# Mutating an antibody Fv against an HTH gntR-type protein

The target is an HTH gntR-type domain-containing protein from an Actinomycetes bacterium.

Target sequence: MCAGQASAGYVDQVPREQLPPYLRVSADLRRKIEEGELLPGEQLPSLDRLAAEYNVSRATAQRAIKELASEGVIETRPRWGAFVAERRD

Starting Fv, numbered sequentially along each chain: VH: EVQLQQSGPELVKPGASVKISCKTSGYTFTSRGIYWVKQSLGKSLEWIGGNYSSNGGATYKQFFKGKATLTVDKSSSTAYMELRSLTSEDSAVYYCARAKYIKGRLKIFWGQGTSVTVSS VL: DIVMTQSQKFMSTSVGDRVSVTCKSSQNIDKALAWYQQKPGQSPKALIYSASYRLSGVPDHFTGSGSGTDFTLTISNVQSADLAEYFCQQLSSRPRTFGGGTKLEIK

Predicted complex (target, then binder):
Amino acid sequence: MCAGQASAGYVDQVPREQLPPYLRVSADLRRKIEEGELLPGEQLPSLDRLAAEYNVSRATAQRAIKELASEGVIETRPRWGAFVAERRD
Amino acid sequence: EVQLQQSGPELVKPGASVKISCKTSGYTFTSRGIYWVKQSLGKSLEWIGGNYSSNGGATYKQFFKGKATLTVDKSSSTAYMELRSLTSEDSAVYYCARAKYIKGRLKIFWGQGTSVTVSS
Amino acid sequence: DIVMTQSQKFMSTSVGDRVSVTCKSSQNIDKALAWYQQKPGQSPKALIYSASYRLSGVPDHFTGSGSGTDFTLTISNVQSADLAEYFCQQLSSRPRTFGGGTKLEIK
Repeated sequence: MCAGQASAGYVDQVPREQLPPYLRVSADLRRKIEEGELLPGEQLPSLDRLAAEYNVSRATAQRAIKELASEGVIETRPRWGAFVAERRD
Repeated sequence: EVQLQQSGPELVKPGASVKISCKTSGYTFTSRGIYWVKQSLGKSLEWIGGNYSSNGGATYKQFFKGKATLTVDKSSSTAYMELRSLTSEDSAVYYCARAKYIKGRLKIFWGQGTSVTVSS
Repeated sequence: DIVMTQSQKFMSTSVGDRVSVTCKSSQNIDKALAWYQQKPGQSPKALIYSASYRLSGVPDHFTGSGSGTDFTLTISNVQSADLAEYFCQQLSSRPRTFGGGTKLEIK
């Protein structure tokens, strides 16, 4: 399935095992944020460490990060990396 | 009403080990996102370590590597911290804590604390 | 490791006063800061996260401010129930270090 918006709608419709690798990574990171394993404002591991953790290519990890950034779940800061977005009501 | 219930006080001799439990009750049976904090008498809070990631890794403050071992028993929704080779410097109150989003709001929960006293 | 410094170890005040507890980080943590209250004999209770966001059930006379390296917890119209020690904690990177604490005494 190819989608420029292969985010919440597609992810909710299929079992995690059937997702493209980058969506499996983004879904698991989203779960970690919701469960408090990653906290608001926390820096995520580097792309290399994420790739190793999820057994995916660096490019796949980067695509997962881009998906989360487009959803506002994380923020990227040039030269600083990726951070869990601060949420305010 | 999530509660983190910790095991009771420990009085132990130098060189021994103790294993402190932290059981989650409430809406879900999960020990995800549990982290541990040390508070020695008259001192600040020290973050020990946490995280029970999908790849099984925990992260530790450098000082606590080799001193503390963090594990989770998923079937009982219980997190554990084992402290080994105890000395009087390990005497403290130990807390487990966790954050979780509930209805879009971050909630932060603390256990009641477990007192560990190491005496010769 | 990021060092969190609370330069005021003790503060003494009276009911109705306004006090400010300060916290400095050794590097930029943006707004990744939490404040905790610990009353005598109790476990810590979270008051503020993301530097300024009050947790549910926390009275509105607690106000958090700051970003980067300088943070403040302001307690307006201090109550006797505010007798406690106050800690900051950075959440930007692990280890998630705490400040040394500020004990607030009520005259």

All structures and changes in binding described here are predictions rather than measurements.

## VH Y101S, VL N28L and VL Y53F

Problem: VH Y101 rests against target I33, E34 and R87, VL N28 meets target W80, and VL Y53 has no steady partner. How does this candidate compare with the template, the best design so far?

Solution: It comes out behind in the prediction. L28 keeps W80 and F53 reaches R87, but S101 only grazes the target and loses tyrosine's backbone hydrogen bond to E34. Removing the large ring probably costs most.

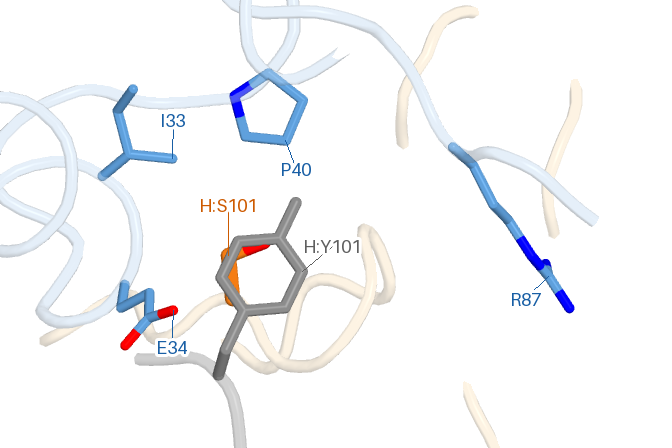
VH Y101S near target I33, E34, P40 and R87, with the old side chain gray, the new one orange and target residues blue. The close-ups each come from a single predicted structure, whose polar contacts are dashed; the text follows the consensus of the predictions, so the two can differ.

## VH R32Y and VL Y53I

Problem: VH R32 forms a salt bridge with target E37 but also lies against positively charged target R31. VL Y53 lacks a steady contact. What does replacing both do?

Solution: The pair is expected to enhance affinity and becomes the template. Y32 hydrogen-bonds to E37 through its backbone, and I53 meets R87. Relief of charge repulsion may outweigh the lost salt bridge, though either mutation could be responsible.

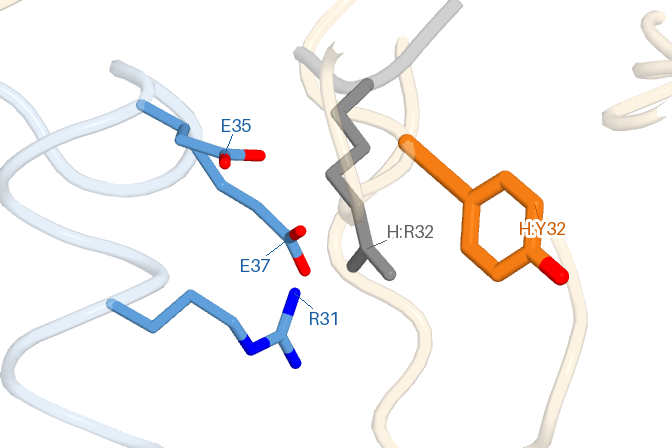
VH R32Y with target R31, E35 and E37.

## VH Y27E, S31A and G33P

Problem: VH Y27 grazes target E35, VH S31 hydrogen-bonds to it, and VH G33 brushes target G36 and E37. How does CDR-H1 take these mutations?

Solution: They are predicted to weaken binding sharply, and no reliable bound structure emerges. With no contacts to inspect, we can only suspect that proline distorts the loop or that glutamate repels E35.

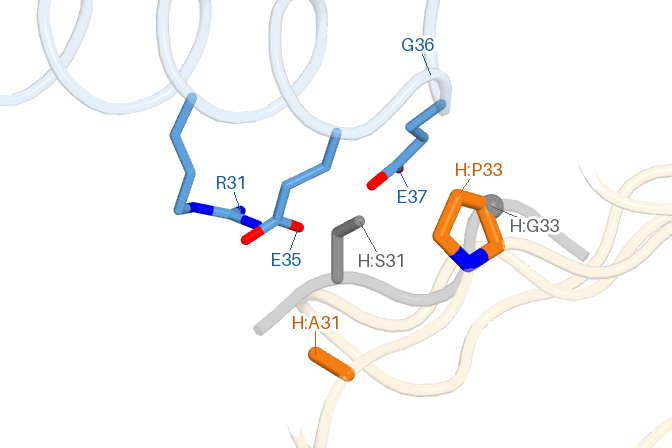
VH S31A and G33P with target R31, E35, G36 and E37.

## VH T30H and VL D30F

Problem: VH T30 hydrogen-bonds to target R31 and E35. VL D30 pairs with target R77 but sits near negatively charged target E86. What happens when rings replace them?

Solution: The candidate comes out ahead in the prediction and is the new template. H30 hardly reaches E35, whereas F30 lies against R77, W80 and F83. Covering this aromatic patch while removing a charge repulsion is the likelier source of the gain.

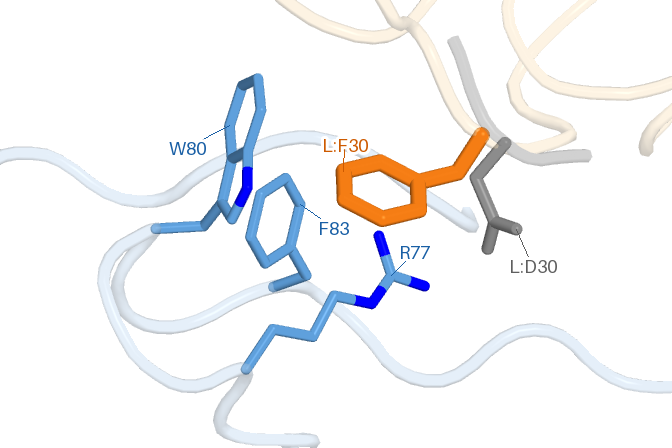
VL D30F with target R77, W80 and F83.

## VL I53N and S92V

Problem: VL I53 now touches target R88, and VL S92 shares a backbone hydrogen bond with target Q43. Does moving hydrophobic bulk from 53 to 92 matter?

Solution: Predicted affinity is about unchanged, so the template stays. V92 keeps the backbone bond and adds F83, while N53 merely brushes E86. Gains and losses may cancel.

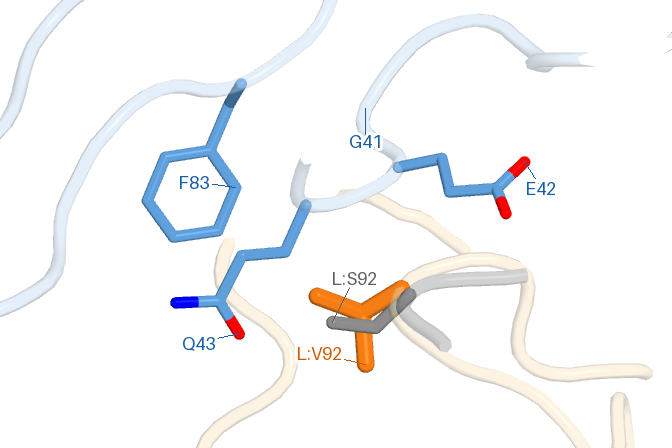
VL S92V with target G41, E42, Q43 and F83.

## VL F30N, K31N and I53Y

Problem: VL F30 covers target R77, W80 and F83, VL K31 grazes target E86, and VL I53 meets target R88. How does a more polar set fare?

Solution: It is expected to reduce affinity greatly. N30 hydrogen-bonds to R77, N31 does so to E86, and Y53 contacts E86 and R87. However, position 30 loses W80 and F83, and the new polar bonds apparently cannot replace that packing.

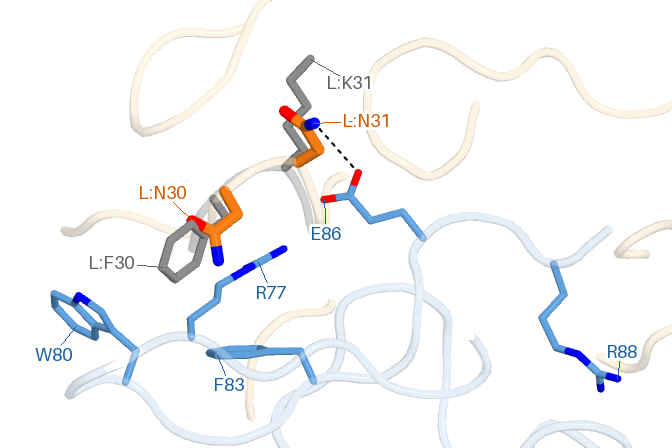
VL F30N and K31N with target R77, W80, F83 and E86.

## VH Y101M, VL A32D and VL Y49W

Problem: VH Y101 lies on target P40 and R87, VL A32 sits against target G41, and VL framework residue Y49 brushes R87. What follows from changing all three?

Solution: The candidate comes out far behind in the prediction, without a dependable binding orientation. One possible cause is that aspartate buries a charge where alanine fits snugly.

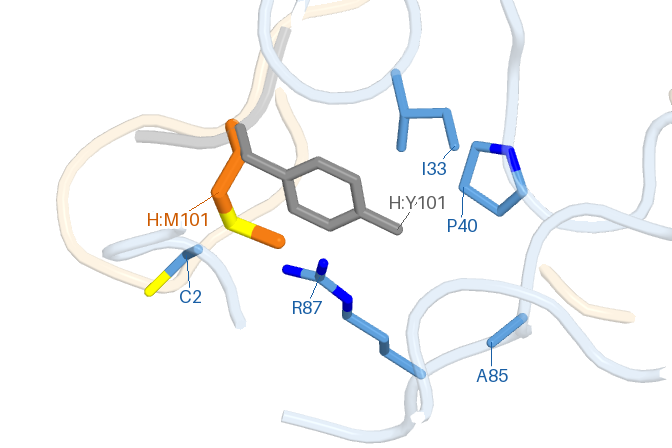
VH Y101M, overlaid on the template's pose, with target I33, P40 and R87.

## VH K103Y, VL A32Y and VL S92K

Problem: VH K103 has no steady partner, VL A32 meets target G41, and VL S92 bonds to the backbone of target Q43. What do bulkier residues do here?

Solution: They are predicted to weaken binding severely, and the complex cannot be placed with confidence. Both candidates that enlarge A32 fare badly, suggesting little room beside G41, although neither changes it alone.

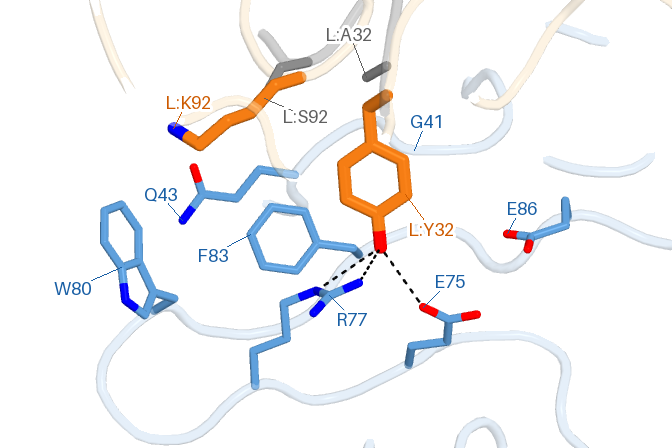
VL A32Y and S92K with target G41, Q43, R77 and F83.

## VH S31I and Y32A

Problem: VH S31 touches target E35, while VH Y32 packs against target E37 and bonds to it through the backbone. What if the larger side chain sits at 31 instead?

Solution: The prediction is roughly level, and the template is kept. I31 finds no steady partner, and A32 touches E35. Since the ring seems dispensable, any benefit from R32Y probably lies in removing arginine.

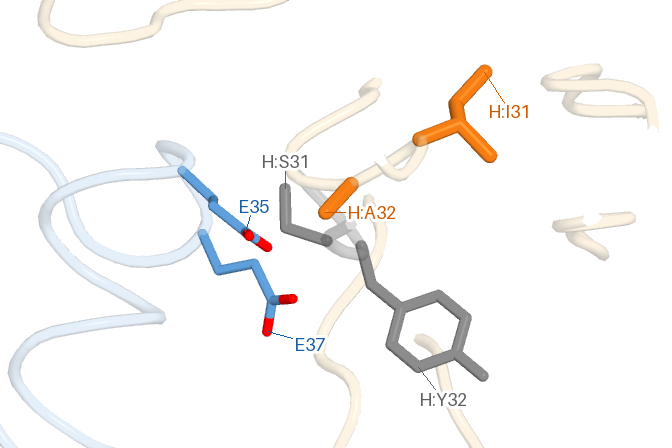
VH S31I and Y32A with target E35 and E37.

## VH S31G, Y52T and K100L

Problem: VH S31 touches target E35, VH K100 forms a salt bridge with it, and VH Y52 contacts target K32, E37 and E53. How does the interface respond?

Solution: Affinity is expected to stay about the same, leaving the template in place. G31 loses contact, T52 only grazes E37, and L100 rests on E35. New hydrogen bonds from VH Y32 to target R31 and E35 may compensate.

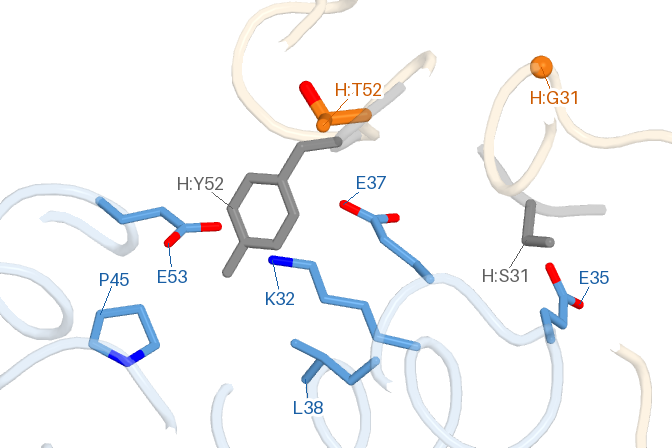
VH S31G and Y52T with target K32, E35, E37 and E53.

## VH Y101W, VL K31R and VL S92M

Problem: VH Y101 contacts target P40 and R87, VL K31 grazes target E86, and VL S92 bonds to the backbone of target Q43. What comes of enlarging each?

Solution: The mutations are predicted to strengthen binding, and all three enter the template. W101 lies against E34 and R88 and makes a backbone hydrogen bond with E34. R31 of VL engages E86, and M92 adds F83 while keeping Q43. Broader packing plausibly explains the gain, but the contributions are not separated.

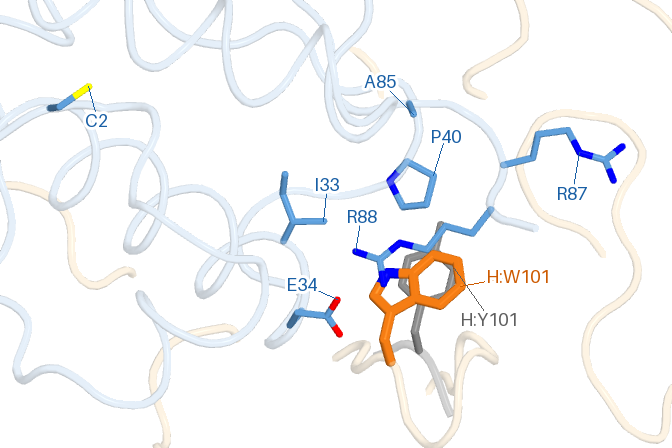
VH Y101W with target I33, E34, P40, R87 and R88.

## VH L106Y and VL Y49F

Problem: VH L106 and VL Y49 both rest on target P40. How do tyrosine and phenylalanine serve in their places?

Solution: This candidate comes out behind in the prediction. Both keep P40, and Y106 adds L39, but VH Y32 and Y52 lose their packing against target E37. The larger residue at 106 may nudge VH out of position.

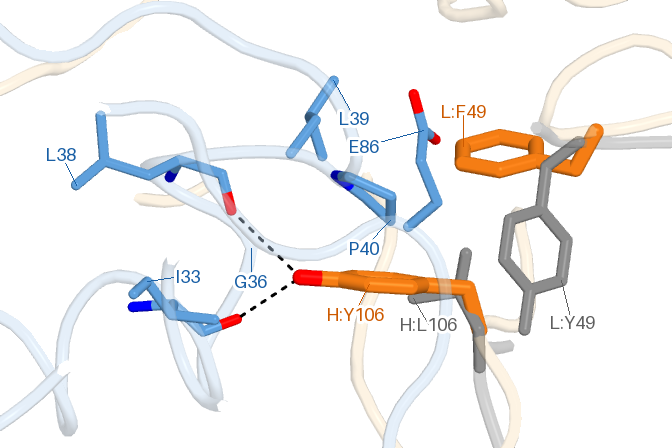
VH L106Y and VL Y49F with target L39, P40 and E86.

## VH S54H and VL S50R

Problem: VH S54 hydrogen-bonds to target E53, and VL S50 to the backbone of target E86. What is the effect of replacing these serines?

Solution: The change is expected to reduce affinity. R50 gains a salt bridge with E86, and H54 turns to target D28 and Y54. Meanwhile, VH S53 loses its bond to target R31, and VH R98 its salt bridge with target E35. The added bulk may disturb neighboring contacts.

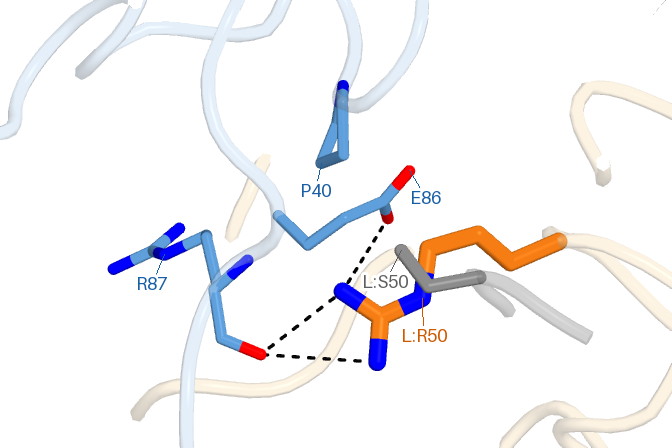
VL S50R with target P40, E86 and R87.

## VL R31K and M92T

Problem: VL R31 engages target E86, and VL M92 meets target Q43 and F83. Does shortening them change anything?

Solution: Predicted binding holds about steady, and the template remains. K31 keeps the E86 contacts, while T92 keeps the Q43 bond but loses F83. This hints that VH W101 supplies much of the gain when the three arrive together.

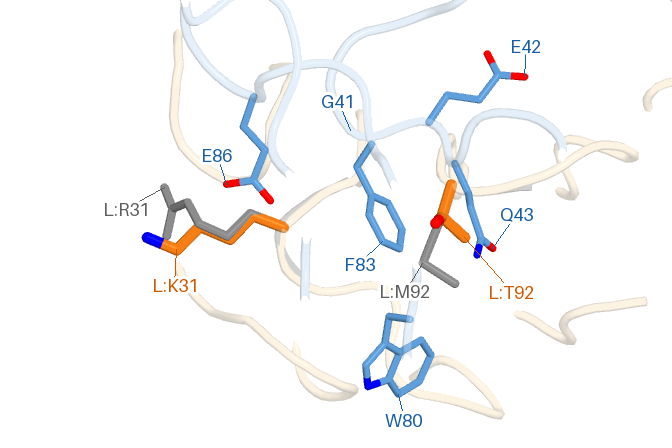
VL R31K and M92T with target Q43, F83 and E86.

## VH S54E, VL M92L and VL R96K

Problem: VH S54 bonds to target E53, and VL M92 meets target Q43 and F83. VL R96 touches target L39, bonds to the backbone of E37 and pairs with E42. Where does this candidate land?

Solution: It is predicted to weaken binding. L92 preserves methionine's contacts, but E54 has no steady partner, perhaps because E53 repels it. K96 keeps only E42, probably because lysine lacks arginine's broad hydrogen-bonding group. Either loss could account for the result.

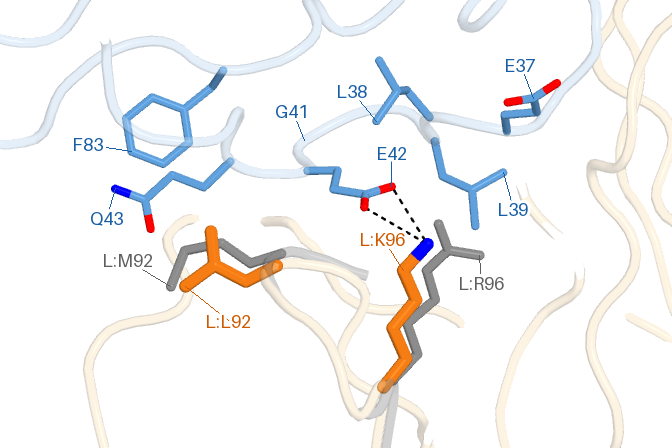
VL M92L and R96K with target E37, L39, E42, Q43 and F83.

## VH R105K and VL R94K

Problem: VH R105 has no steady partner, while VL R94 bonds to the backbone of target E37 and pairs with target E42. How does lysine compare?

Solution: The prediction shows no real difference, so the template stands. K105 stays uninvolved and K94 keeps both interactions, suggesting that either basic residue suits position 94.

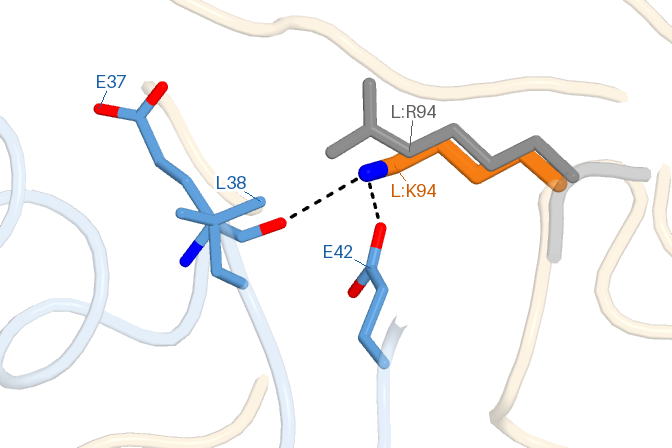
VL R94K with target E37, L38 and E42.

## What the predictions favor

The best design carries VH T30H, R32Y and Y101W with VL D30F, K31R, Y53I and S92M. It comes out far ahead of the start in the prediction, with a confidently modelled interface.

Final sequence: VH: EVQLQQSGPELVKPGASVKISCKTSGYTFHSYGIYWVKQSLGKSLEWIGGNYSSNGGATYKQFFKGKATLTVDKSSSTAYMELRSLTSEDSAVYYCARAKWIKGRLKIFWGQGTSVTVSS VL: DIVMTQSQKFMSTSVGDRVSVTCKSSQNIFRALAWYQQKPGQSPKALIYSASIRLSGVPDHFTGSGSGTDFTLTISNVQSADLAEYFCQQLMSRPRTFGGGTKLEIK

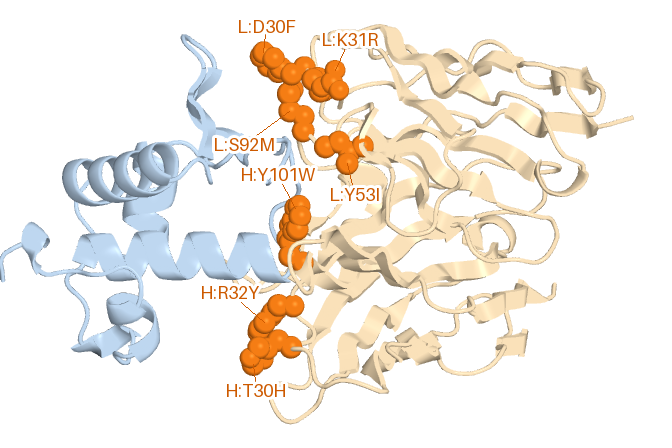
The whole final complex, with the target pale blue, the binder pale orange and side chains that differ from the start as orange spheres.

The predictions favor large aromatic residues at two sites: phenylalanine at VL 30 over target R77, W80 and F83, and tryptophan at VH 101 beside target E34 and R88. Basic residues meet the target's acidic stretch, with VH R98 and K100 at E35 and VL R94 and R96 at E42. Lysine serves at VL 94, while arginine looks safer at VL 96.

Around target P40 and G41, the predictions favor keeping VH L106, VL Y49 and the small VL A32. Serines appear to suit VH 54 and VL 50. VL 92 bonds through its backbone and accepts several uncharged side chains.

The features to avoid are like charges near target R31, E53 and E86, bulk beside G41, and small polar replacements for the two key rings. Because every candidate combines mutations, these preferences remain inferences.